The target is an NYN domain-containing protein.

Target sequence: MAAVAQSVKLAVLIDADNTSPNAVCFILAEIAKFGTASVKRAYGDWTSPGLNRWKTPLLENSIQPMQQFAYTTGKNPTDSAMIIDAMDLLYSKNFDGFCIVSSDSDFTRLASRIRESGLVVYGCGERKTPKSFVTACDRFIYVENLMPTTEAARPVGSDGPSSAAGLSASVW

Starting nanobody, numbered sequentially along the chain: EVQLVESGGGLVQPGRSLTLSCAASGFTFDDSPMGWYRQAPGKQRELVAAIGGESTNYADSVKGRFTISRDNAKNSIYLQMNSLRPEDTALYYCAAVDSGYTSLYWGQGTQVTVSS

Backbone model:
């Protein structure tokens, strides 16, 4: 790394079935601290009423929606497109790292594979995320730490809202 | 040795249908992520459809017109392409990730040309 400013290029891949659309802007703002999100894709069944609230976040944040039908039988649909896309982006060698937004352990192998190639992996998900995925990432960002906490932060000093978000590992 | 072989491409008129096939050999892909990608001249390769063990995924541009399926007995995936448009003209590739996620395999591609 020369003395120039670090321009870290990140691919951001979002599992919309397991991510709140309300959290998206906070997640992207946090990721912006680590690099430039030159690819942003969200995978889900956009025909489902359960994802209707994604319309605005997708448009406002220039996130490419990737359609996944909910017609799969079985309990936890693995997002094959997200895995194949990530591997393809990895092989392109155009990125310095990946951000995988999901609370699902199905992405543990993917995270490990990206790190084996020498790239950084940021994970982002809920505190319920299985430890295997959390530990496979170089850094894991809990969505609960990005959102305003309902755990009553007492007014103490003049730190403002950002201190409430980070001080006590508040959970949502 | 892993091979992915696409077939079924060709020249068709707008509004018609085609079925692409991708036969895998040297490895069984029952639960592996597999998919179809396409690349038009001068454009980047893009996802068309993907299938895993229990889910399918489609690009917005083909939603409602294309259907991916898997036949485990033939170790193959298929892409049924209905209501074809000139903008669907591209070289179509089959892709697969092995169960260990160590390798990404690509086929050679099959050309689809939609022209009036």
């Amino acid at each position: 790394m020369a003395a120039v400013a670090q321009s870290v290029k990140l691919a951001v891949l979002i599992d919309a079935d397991n991510t709140s659309p309300n959290a998206v802007c906070f997640i992207l703002a946090e990721i912006a601290k680590f690099g430039t999100a030159s690819v942003k894709r969200a995978y889900g069944d956009w025909t489902s009423p359960g994802l209707n609230r994604w319309k605005t976040p997708l448009l406002e944040n220039s996130i490419q929606p990737m359609q996944q039908f909910a017609y799969t039988t079985g309990k936890n649909p693995t997002d094959s497109a997200m895995i194949i896309d990530a591997m393809d982006l990895l092989y392109s060698k155009n990125f310095d790292g990946f951000c995988i937004v999901s609370s699902d352990s199905d992405f543990t192998r993917l995270a490990s594979r990206i790190r084996e190639s020498g790239l950084v992996v940021y994970g982002c998900g809920e505190r319920k995320t299985p430890k295997s995925f959390v530990t496979a990432c170089d850094r894991f960002i809990y969505v609960e730490n990005l959102m305003p906490t309902t755990e009553a932060a007492r007014p103490v000093g003049s730190d403002g809202p950002s201190s409430a978000a980070g001080l006590s590992a508040s959970v949502w | 040795e892993v091979q992915l072989v696409e077939s079924g491409g060709g020249l068709v008129q707008p509004g018609r249908s085609l079925t692409l096939s991708c036969a895998a050999s040297g490895f069984t892909f029952d639960d592996s992520p597999m998919g179809w990608y396409r690349q038009a001249p001068g454009k980047q390769r893009e996802l068309v459809a993907a299938i895993g063990g229990e889910s399918t995924n489609y690009a917005d541009s083909v939603k409602g017109r294309f259907t991916i399926s898997r036949d485990n007995a033939k170790n193959s995936i298929y892409l049924q392409m209905n209501s074809l448009r000139p903008e669907d003209t591209a070289l179509y590739y089959c892709a697969a990730v092995d169960s260990g996620y160590t390798s990404l395999y690509w086929g050679q591609g099959t050309q689809v040309t939609v022209s009036s």

Every structure and binding outcome described here is a computational prediction rather than a measurement.

Round 1. What does I51L/S103Y do to the starting design, the first template? Binder I51 in CDR2 hydrogen-bonds through its backbone to target S80, while S103 in CDR3 only grazes target M87 and Y91.

Result: Predicted binding is essentially unchanged, and the template stays. L51 keeps the backbone bond and Y103 remains marginal, suggesting that neither side chain contributes much.

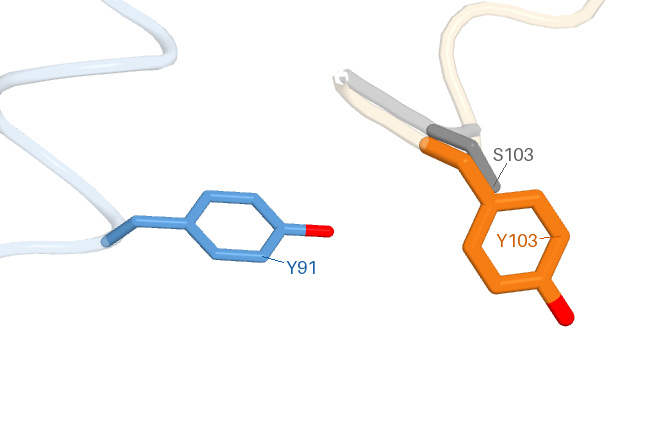
S103Y beside target Y91, with the old side chain gray, the new one orange and the target blue. Dashes in these pictures mark polar contacts in a single prediction; the text goes by what most predictions agree on, which may be fewer bonds.

Round 2. What happens when S103P puts proline at that same CDR3 position, where serine skims target M87 and Y91?

Result: The edit is predicted to weaken binding greatly and is dropped. No reliable binding pose emerges. Since tyrosine was tolerated, the likely problem is proline's restriction of the loop backbone.

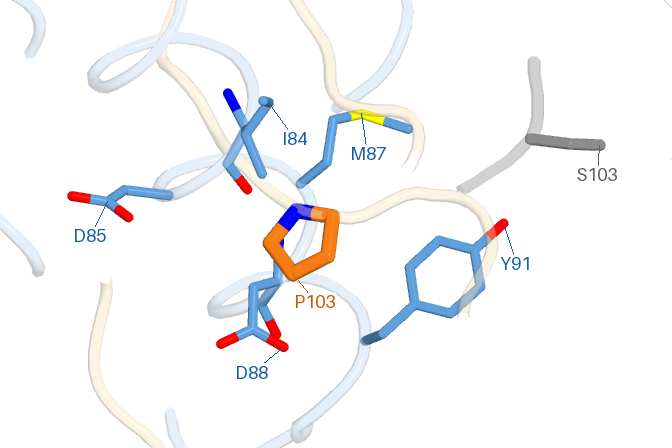
S103P overlaid on the template's pose, near target M87, D88 and Y91.

Round 3. Binder L104 in CDR3 rests against target M87, D88 and Y91. How does L104A fare?

Result: Alanine is predicted to diminish binding, so leucine stays. The complex cannot be modelled with confidence, but a methyl group probably covers too little of this target helix.

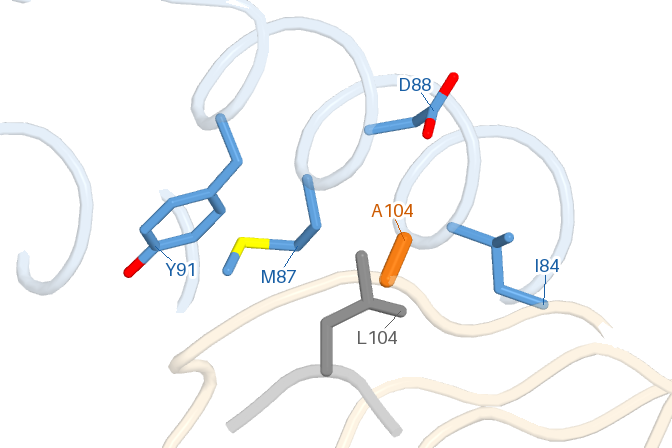
L104A with target I84, M87, D88 and Y91.

Round 4. What follows from G52V/V97A? The backbone of binder G52 in CDR2 hydrogen-bonds to target S80, and V97 in CDR3 lies against target I84 and M87.

Result: The pair is predicted to weaken binding sharply and is discarded, with no dependable pose. Valine may crowd the close approach to target S80, or alanine may give up hydrophobic contact; the effects cannot be separated.

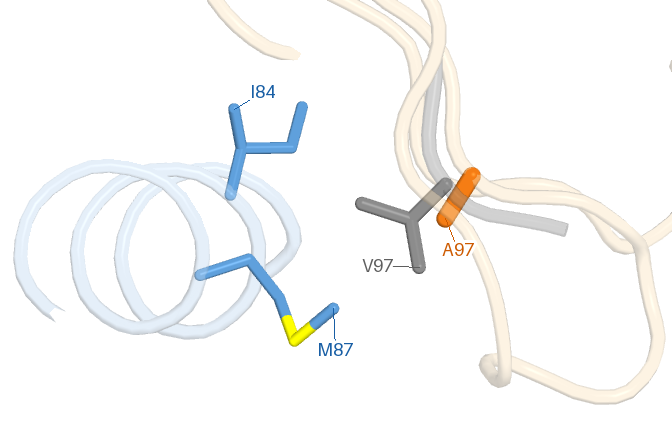
V97A placed on the template's pose beside target I84 and M87.

Round 5. In CDR2, G52 bonds to target S80, while S55 contacts target P77 and hydrogen-bonds to the T78 backbone. What is the effect of G52S/S55K?

Result: Together these edits are predicted to diminish binding, leaving the template as it is. The new contacts are uncertain. Position 52 may lack room for a side chain, and lysine is unlikely to reproduce serine's short-range hydrogen bond.

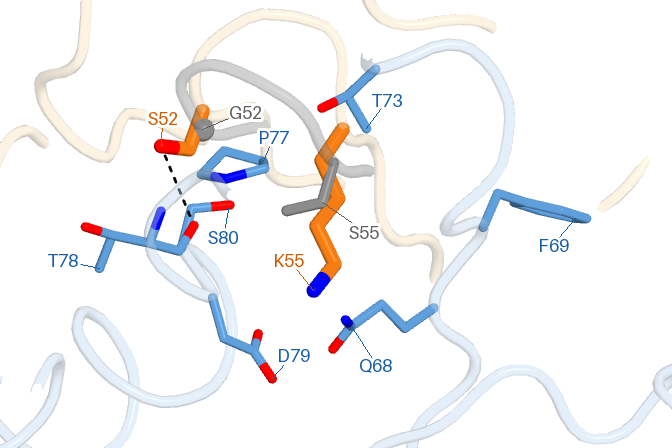
G52S/S55K among target residues including P77, T78 and S80.

Round 6. How does Y58V/Y101F compare with the template? Binder Y58 in CDR2 touches target F69 and pairs backbones with Q67. In CDR3, Y101 lies against target I83, R109 and L110, its backbone bonding to R113.

Result: This combination is predicted to weaken binding and is not kept. No trustworthy pose explains why, though losing the aromatic contact with target F69 or the hydroxyl of binder Y101 could matter.

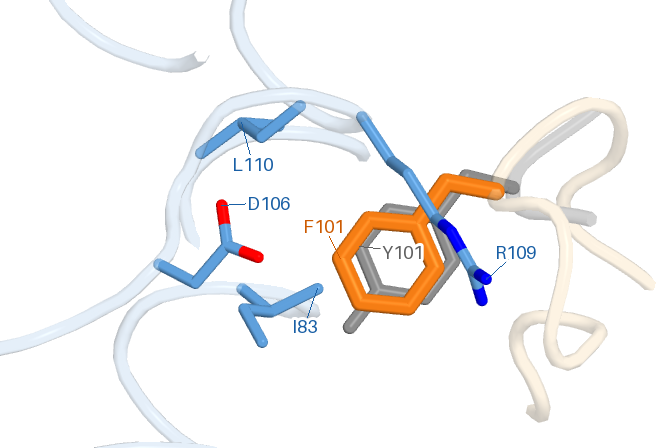
Y101F with target I83, D106, R109 and L110.

Round 7. Binder N57 in CDR2 hydrogen-bonds to target Q68 and D79 and contacts A81, while binder S103 sits at the interface's edge. What does N57L/S103I do?

Result: The template stays, because the edits are predicted to diminish binding. The pose is unresolved. Leucine cannot make asparagine's side-chain hydrogen bonds, a plausible cost, although I103 may also contribute.

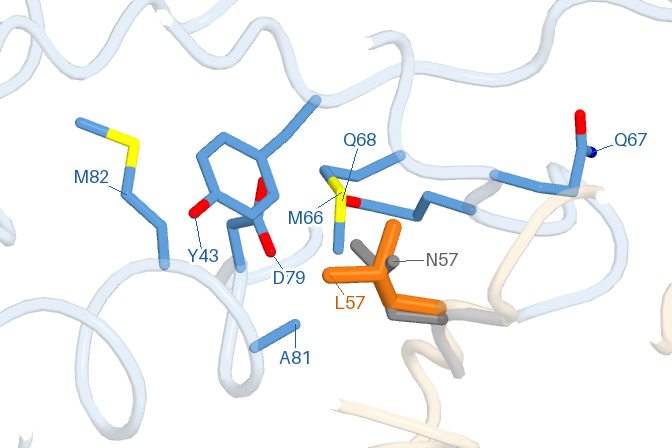
N57L superimposed on the template's pose, near target Q68, D79 and A81.

Round 8. What comes of L104N, which puts an amide where the CDR3 leucine meets target M87, D88 and Y91?

Result: Asparagine is predicted to weaken binding severely and is rejected. There is no convincing pose, but together with L104A this suggests that the position needs a sizeable nonpolar side chain.

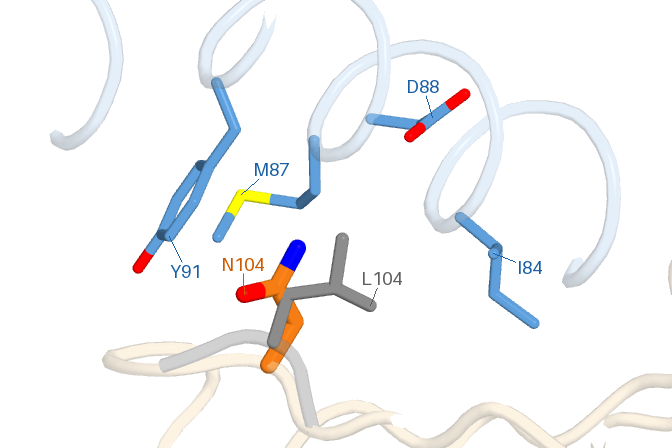
L104N overlaid on the template's pose, with target I84, M87, D88 and Y91.

Round 9. Binder P33 in CDR1 sits against target S80, I83 and I84. What does P33I change?

Result: Isoleucine is predicted to boost binding, and this design becomes the template. I33 touches the same residues. Elsewhere, binder L47 gains contact with target I84, and target S80 gains a hydrogen bond from binder S55 while losing the one to binder I51. The larger branched side chain probably fits the target's two isoleucines better and subtly reseats the nanobody.

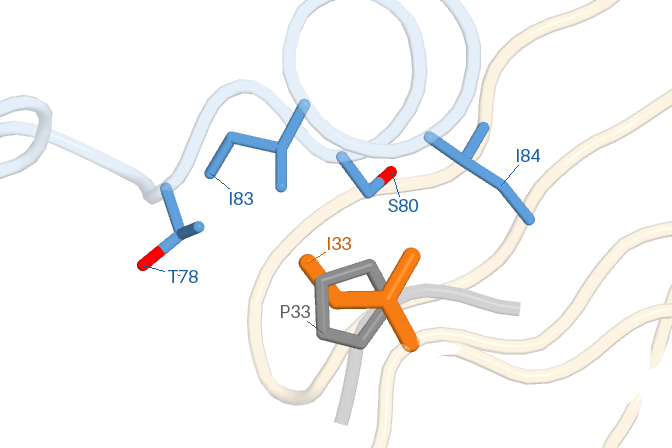
P33I with target T78, S80, I83 and I84.

Round 10. What about I33P/T102D? Binder I33 contacts target S80, I83 and I84, and the backbone of T102 in CDR3 hydrogen-bonds to target R113.

Result: The pair is predicted to diminish binding, so I33 and T102 remain. Proline keeps the same neighbours, but the contacts just gained by binder L47 and S55 disappear. D102 retains its backbone bond and adds one to target Y91, yet lies near the negatively charged target E116. Undoing P33I probably costs something, and charge repulsion may add to it.

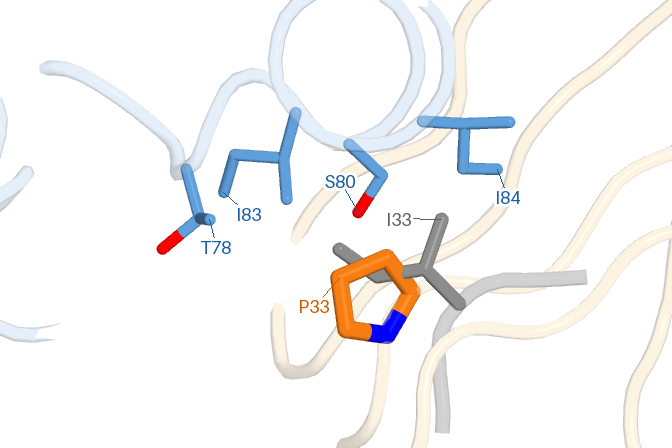
I33P beside target T78, S80, I83 and I84.

Round 11. In this template, binder N57 contacts target Q68 and A81 and hydrogen-bonds to the A81 backbone, while binder S103 brushes target M87, Y91 and R113. How does N57Y/S103W fare?

Result: These edits are predicted to weaken binding and are set aside. Y57 lies against target M66, Q67 and A81 without the hydrogen bond, and W103 stays peripheral. Framework Y37 also loses a hydrogen bond to target D85. The added bulk apparently fails to repay the lost polar contacts.

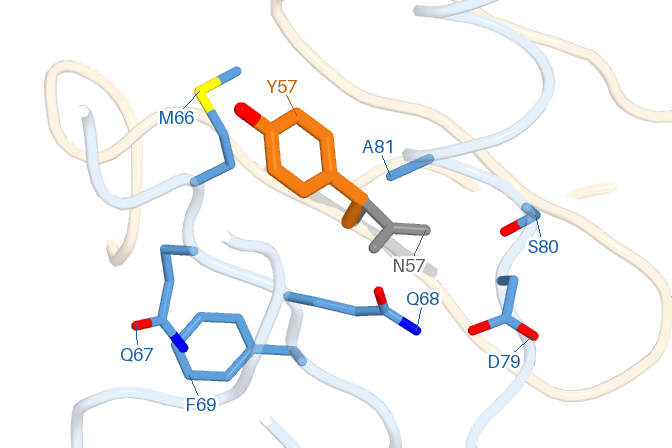
N57Y among target residues including M66, Q67, Q68 and A81.

Round 12. What is the effect of T56Q/Y101L? Binder T56 in CDR2 pairs backbones with target F69, and binder Y101 contacts target I83, R109 and L110, with a backbone bond to R113.

Result: Binding is predicted to stay about level, and the template is retained. Q56 loses the backbone pairing and makes only glancing contact. L101 keeps tyrosine's contacts and also leans on target R113, while the backbone bond to target R109 passes from binder S99 to G100. An aromatic ring seems unnecessary at 101, though the two edits could be offsetting each other.

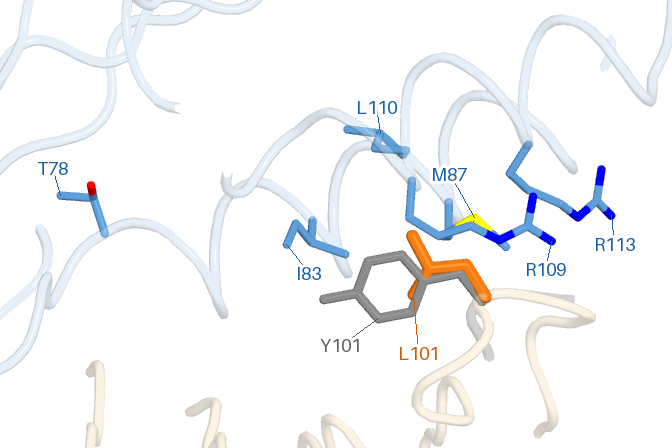
Y101L near target I83, R109, L110 and R113.

Round 13. In CDR3, A95 scarcely reaches target I84, and the S99 backbone hydrogen-bonds to target R109. What does A95M/S99D do?

Result: The variant is predicted to diminish binding drastically and is dropped. Its pose is too uncertain to show a cause. Methionine may be too large for the base of the loop, or aspartate may disturb the loop's shape despite the positive arginine nearby.

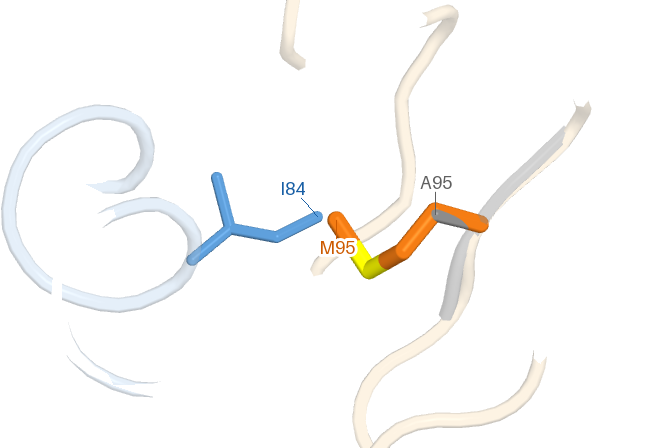
A95M placed on the template's pose beside target I84.

Round 14. What follows from A50L/E54T in CDR2? Binder A50 sits against target S80, while E54 only skirts target Y71, T72, K75 and N76.

Result: Neither edit is kept, as the pair is predicted to weaken binding greatly. No credible pose is available. Leucine may be too bulky where alanine meets the target helix, but its effect is not isolated.

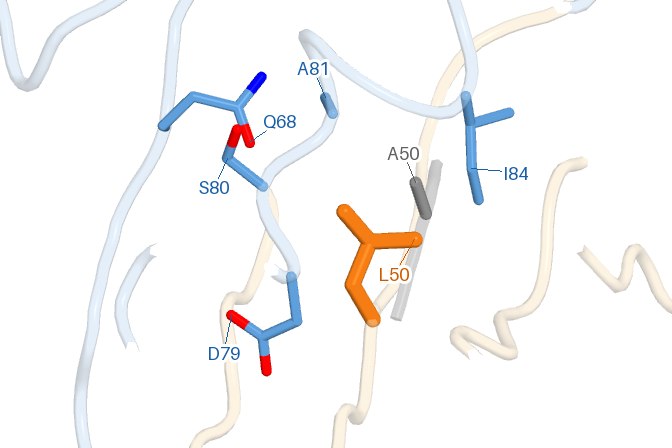
A50L near target S80, A81 and I84.

Round 15. Binder E54 lightly touches the target loop around T72, and binder Y101 rests on target I83, R109 and L110. How does E54L/Y101F compare?

Result: It is predicted to diminish binding, so the template holds. L54 gains a backbone hydrogen bond to target T72 and contacts K75 and P77, while binder F101 preserves tyrosine's contacts. The contacts therefore do not explain the decline.

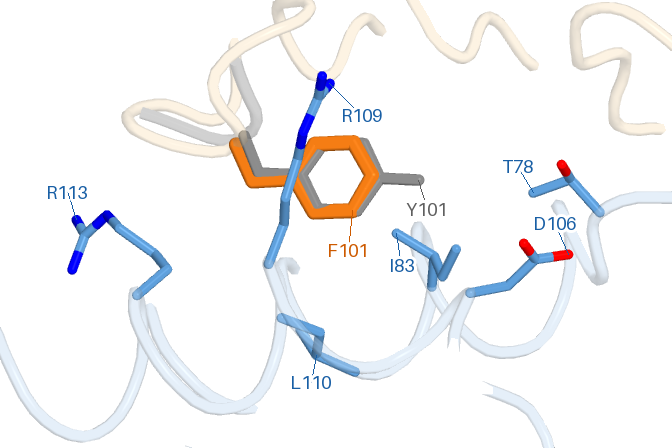
Y101F near target I83, R109, L110 and R113.

Round 16. What happens with E54K/Y101I? Again, binder E54 is at the fringe of the target loop, and Y101 meets target I83, R109 and L110, its backbone bonding to R113.

Result: The edits are predicted to strengthen binding, and both enter the template. K54 pairs backbones with target Y71 and touches K75 despite their like charges. Binder I101 loses the bond to target R113 but keeps the other contacts and adds M87. A branched aliphatic side chain may suit this largely hydrophobic patch, although either edit could supply the gain.

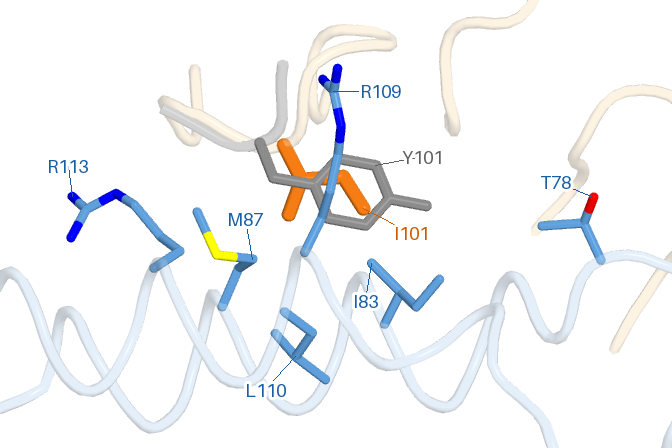
Y101I near target I83, M87, R109 and L110.

Round 17. Binder T56 shares a backbone hydrogen bond with target F69, and binder I101 contacts target I83, M87, R109 and L110. What does T56V/I101W bring?

Result: This pair is predicted to weaken binding and is not carried forward. V56 trades the backbone bond for contact with target Y71, and binder S55 gains contact with target P77. W101 loses target M87 while keeping its other neighbours. Either loss could be responsible.

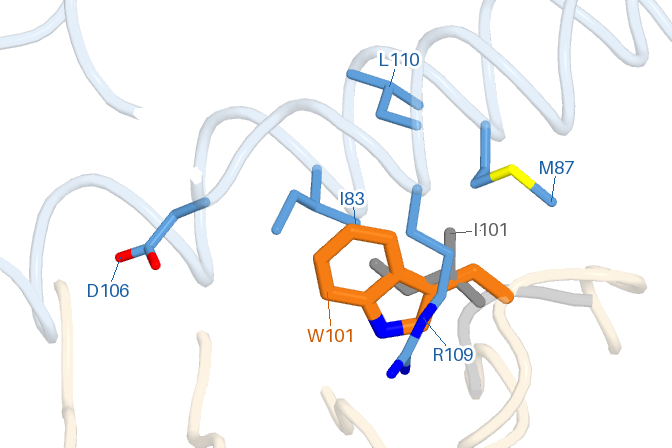
I101W near target I83, M87, R109 and L110.

Round 18. How does K54G/L104I fare? Binder K54 bonds to the backbone of target Y71 and lies against the positive K75. Binder L104 contacts target M87, D88 and Y91, with a backbone hydrogen bond to Y91.

Result: The combination is predicted to boost binding and becomes the template. G54 only grazes target Y71 and T72, and I104 keeps leucine's neighbours without the backbone bond. The contacts alone do not account for the gain. Relief of charge repulsion, a more flexible CDR2 turn or a better fit of isoleucine are all possible.

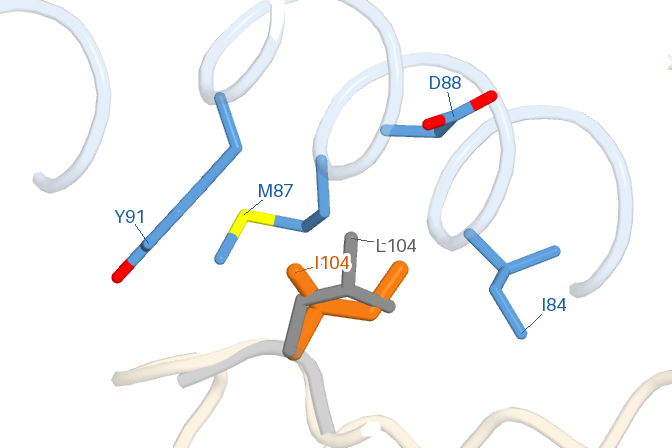
L104I with target I84, M87, D88 and Y91.

The best design overall carries P33I/E54G/Y101I/L104I. It is predicted to strengthen binding greatly relative to the start, with moderate confidence in the modelled interface.

Final sequence: EVQLVESGGGLVQPGRSLTLSCAASGFTFDDSIMGWYRQAPGKQRELVAAIGGGSTNYADSVKGRFTISRDNAKNSIYLQMNSLRPEDTALYYCAAVDSGITSIYWGQGTQVTVSS

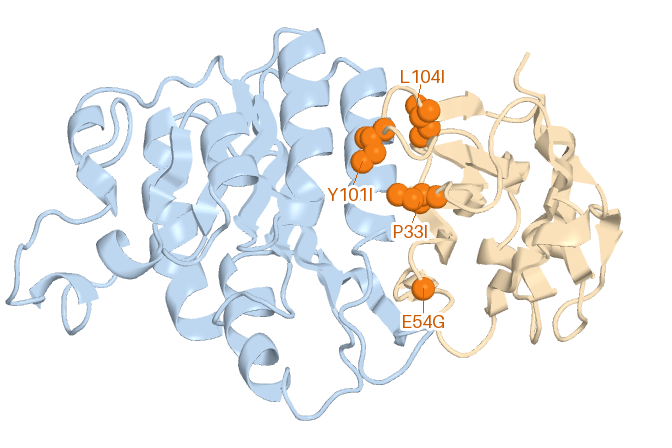
The whole final complex, with the target pale blue, the binder pale orange and side chains that differ from the start as orange spheres.

The predictions favor a binder that covers the target's helical patch of I83, I84, M87, Y91 and L110 with branched, nonpolar side chains: isoleucine at binder positions 33, 101 and 104, alongside V97. Only the gain at 33 is isolated by a single edit. The framework completes this surface, with L47 against target M66, A81 and I84, Y37 hydrogen-bonding to target D85, and R45 forming a salt bridge with target D88, although these positions go untested.

In CDR2, the predictions favor keeping the small A50, G52 and S55 close to target residues 77 to 81, the compact polar N57 beside target Q68, and T56 and Y58 pairing backbones with the target strand at F69 and Q67. Binder positions 54 and 103 appear to need little direct contact.

The clearest things to avoid are proline at binder position 103 and a small or polar residue such as alanine or asparagine at 104. Paired edits suggest, less firmly, avoiding extra bulk at 50, 52, 57 and 95, smaller side chains at 58 and 97, aspartate at 99 or 102, and phenylalanine or tryptophan at 101.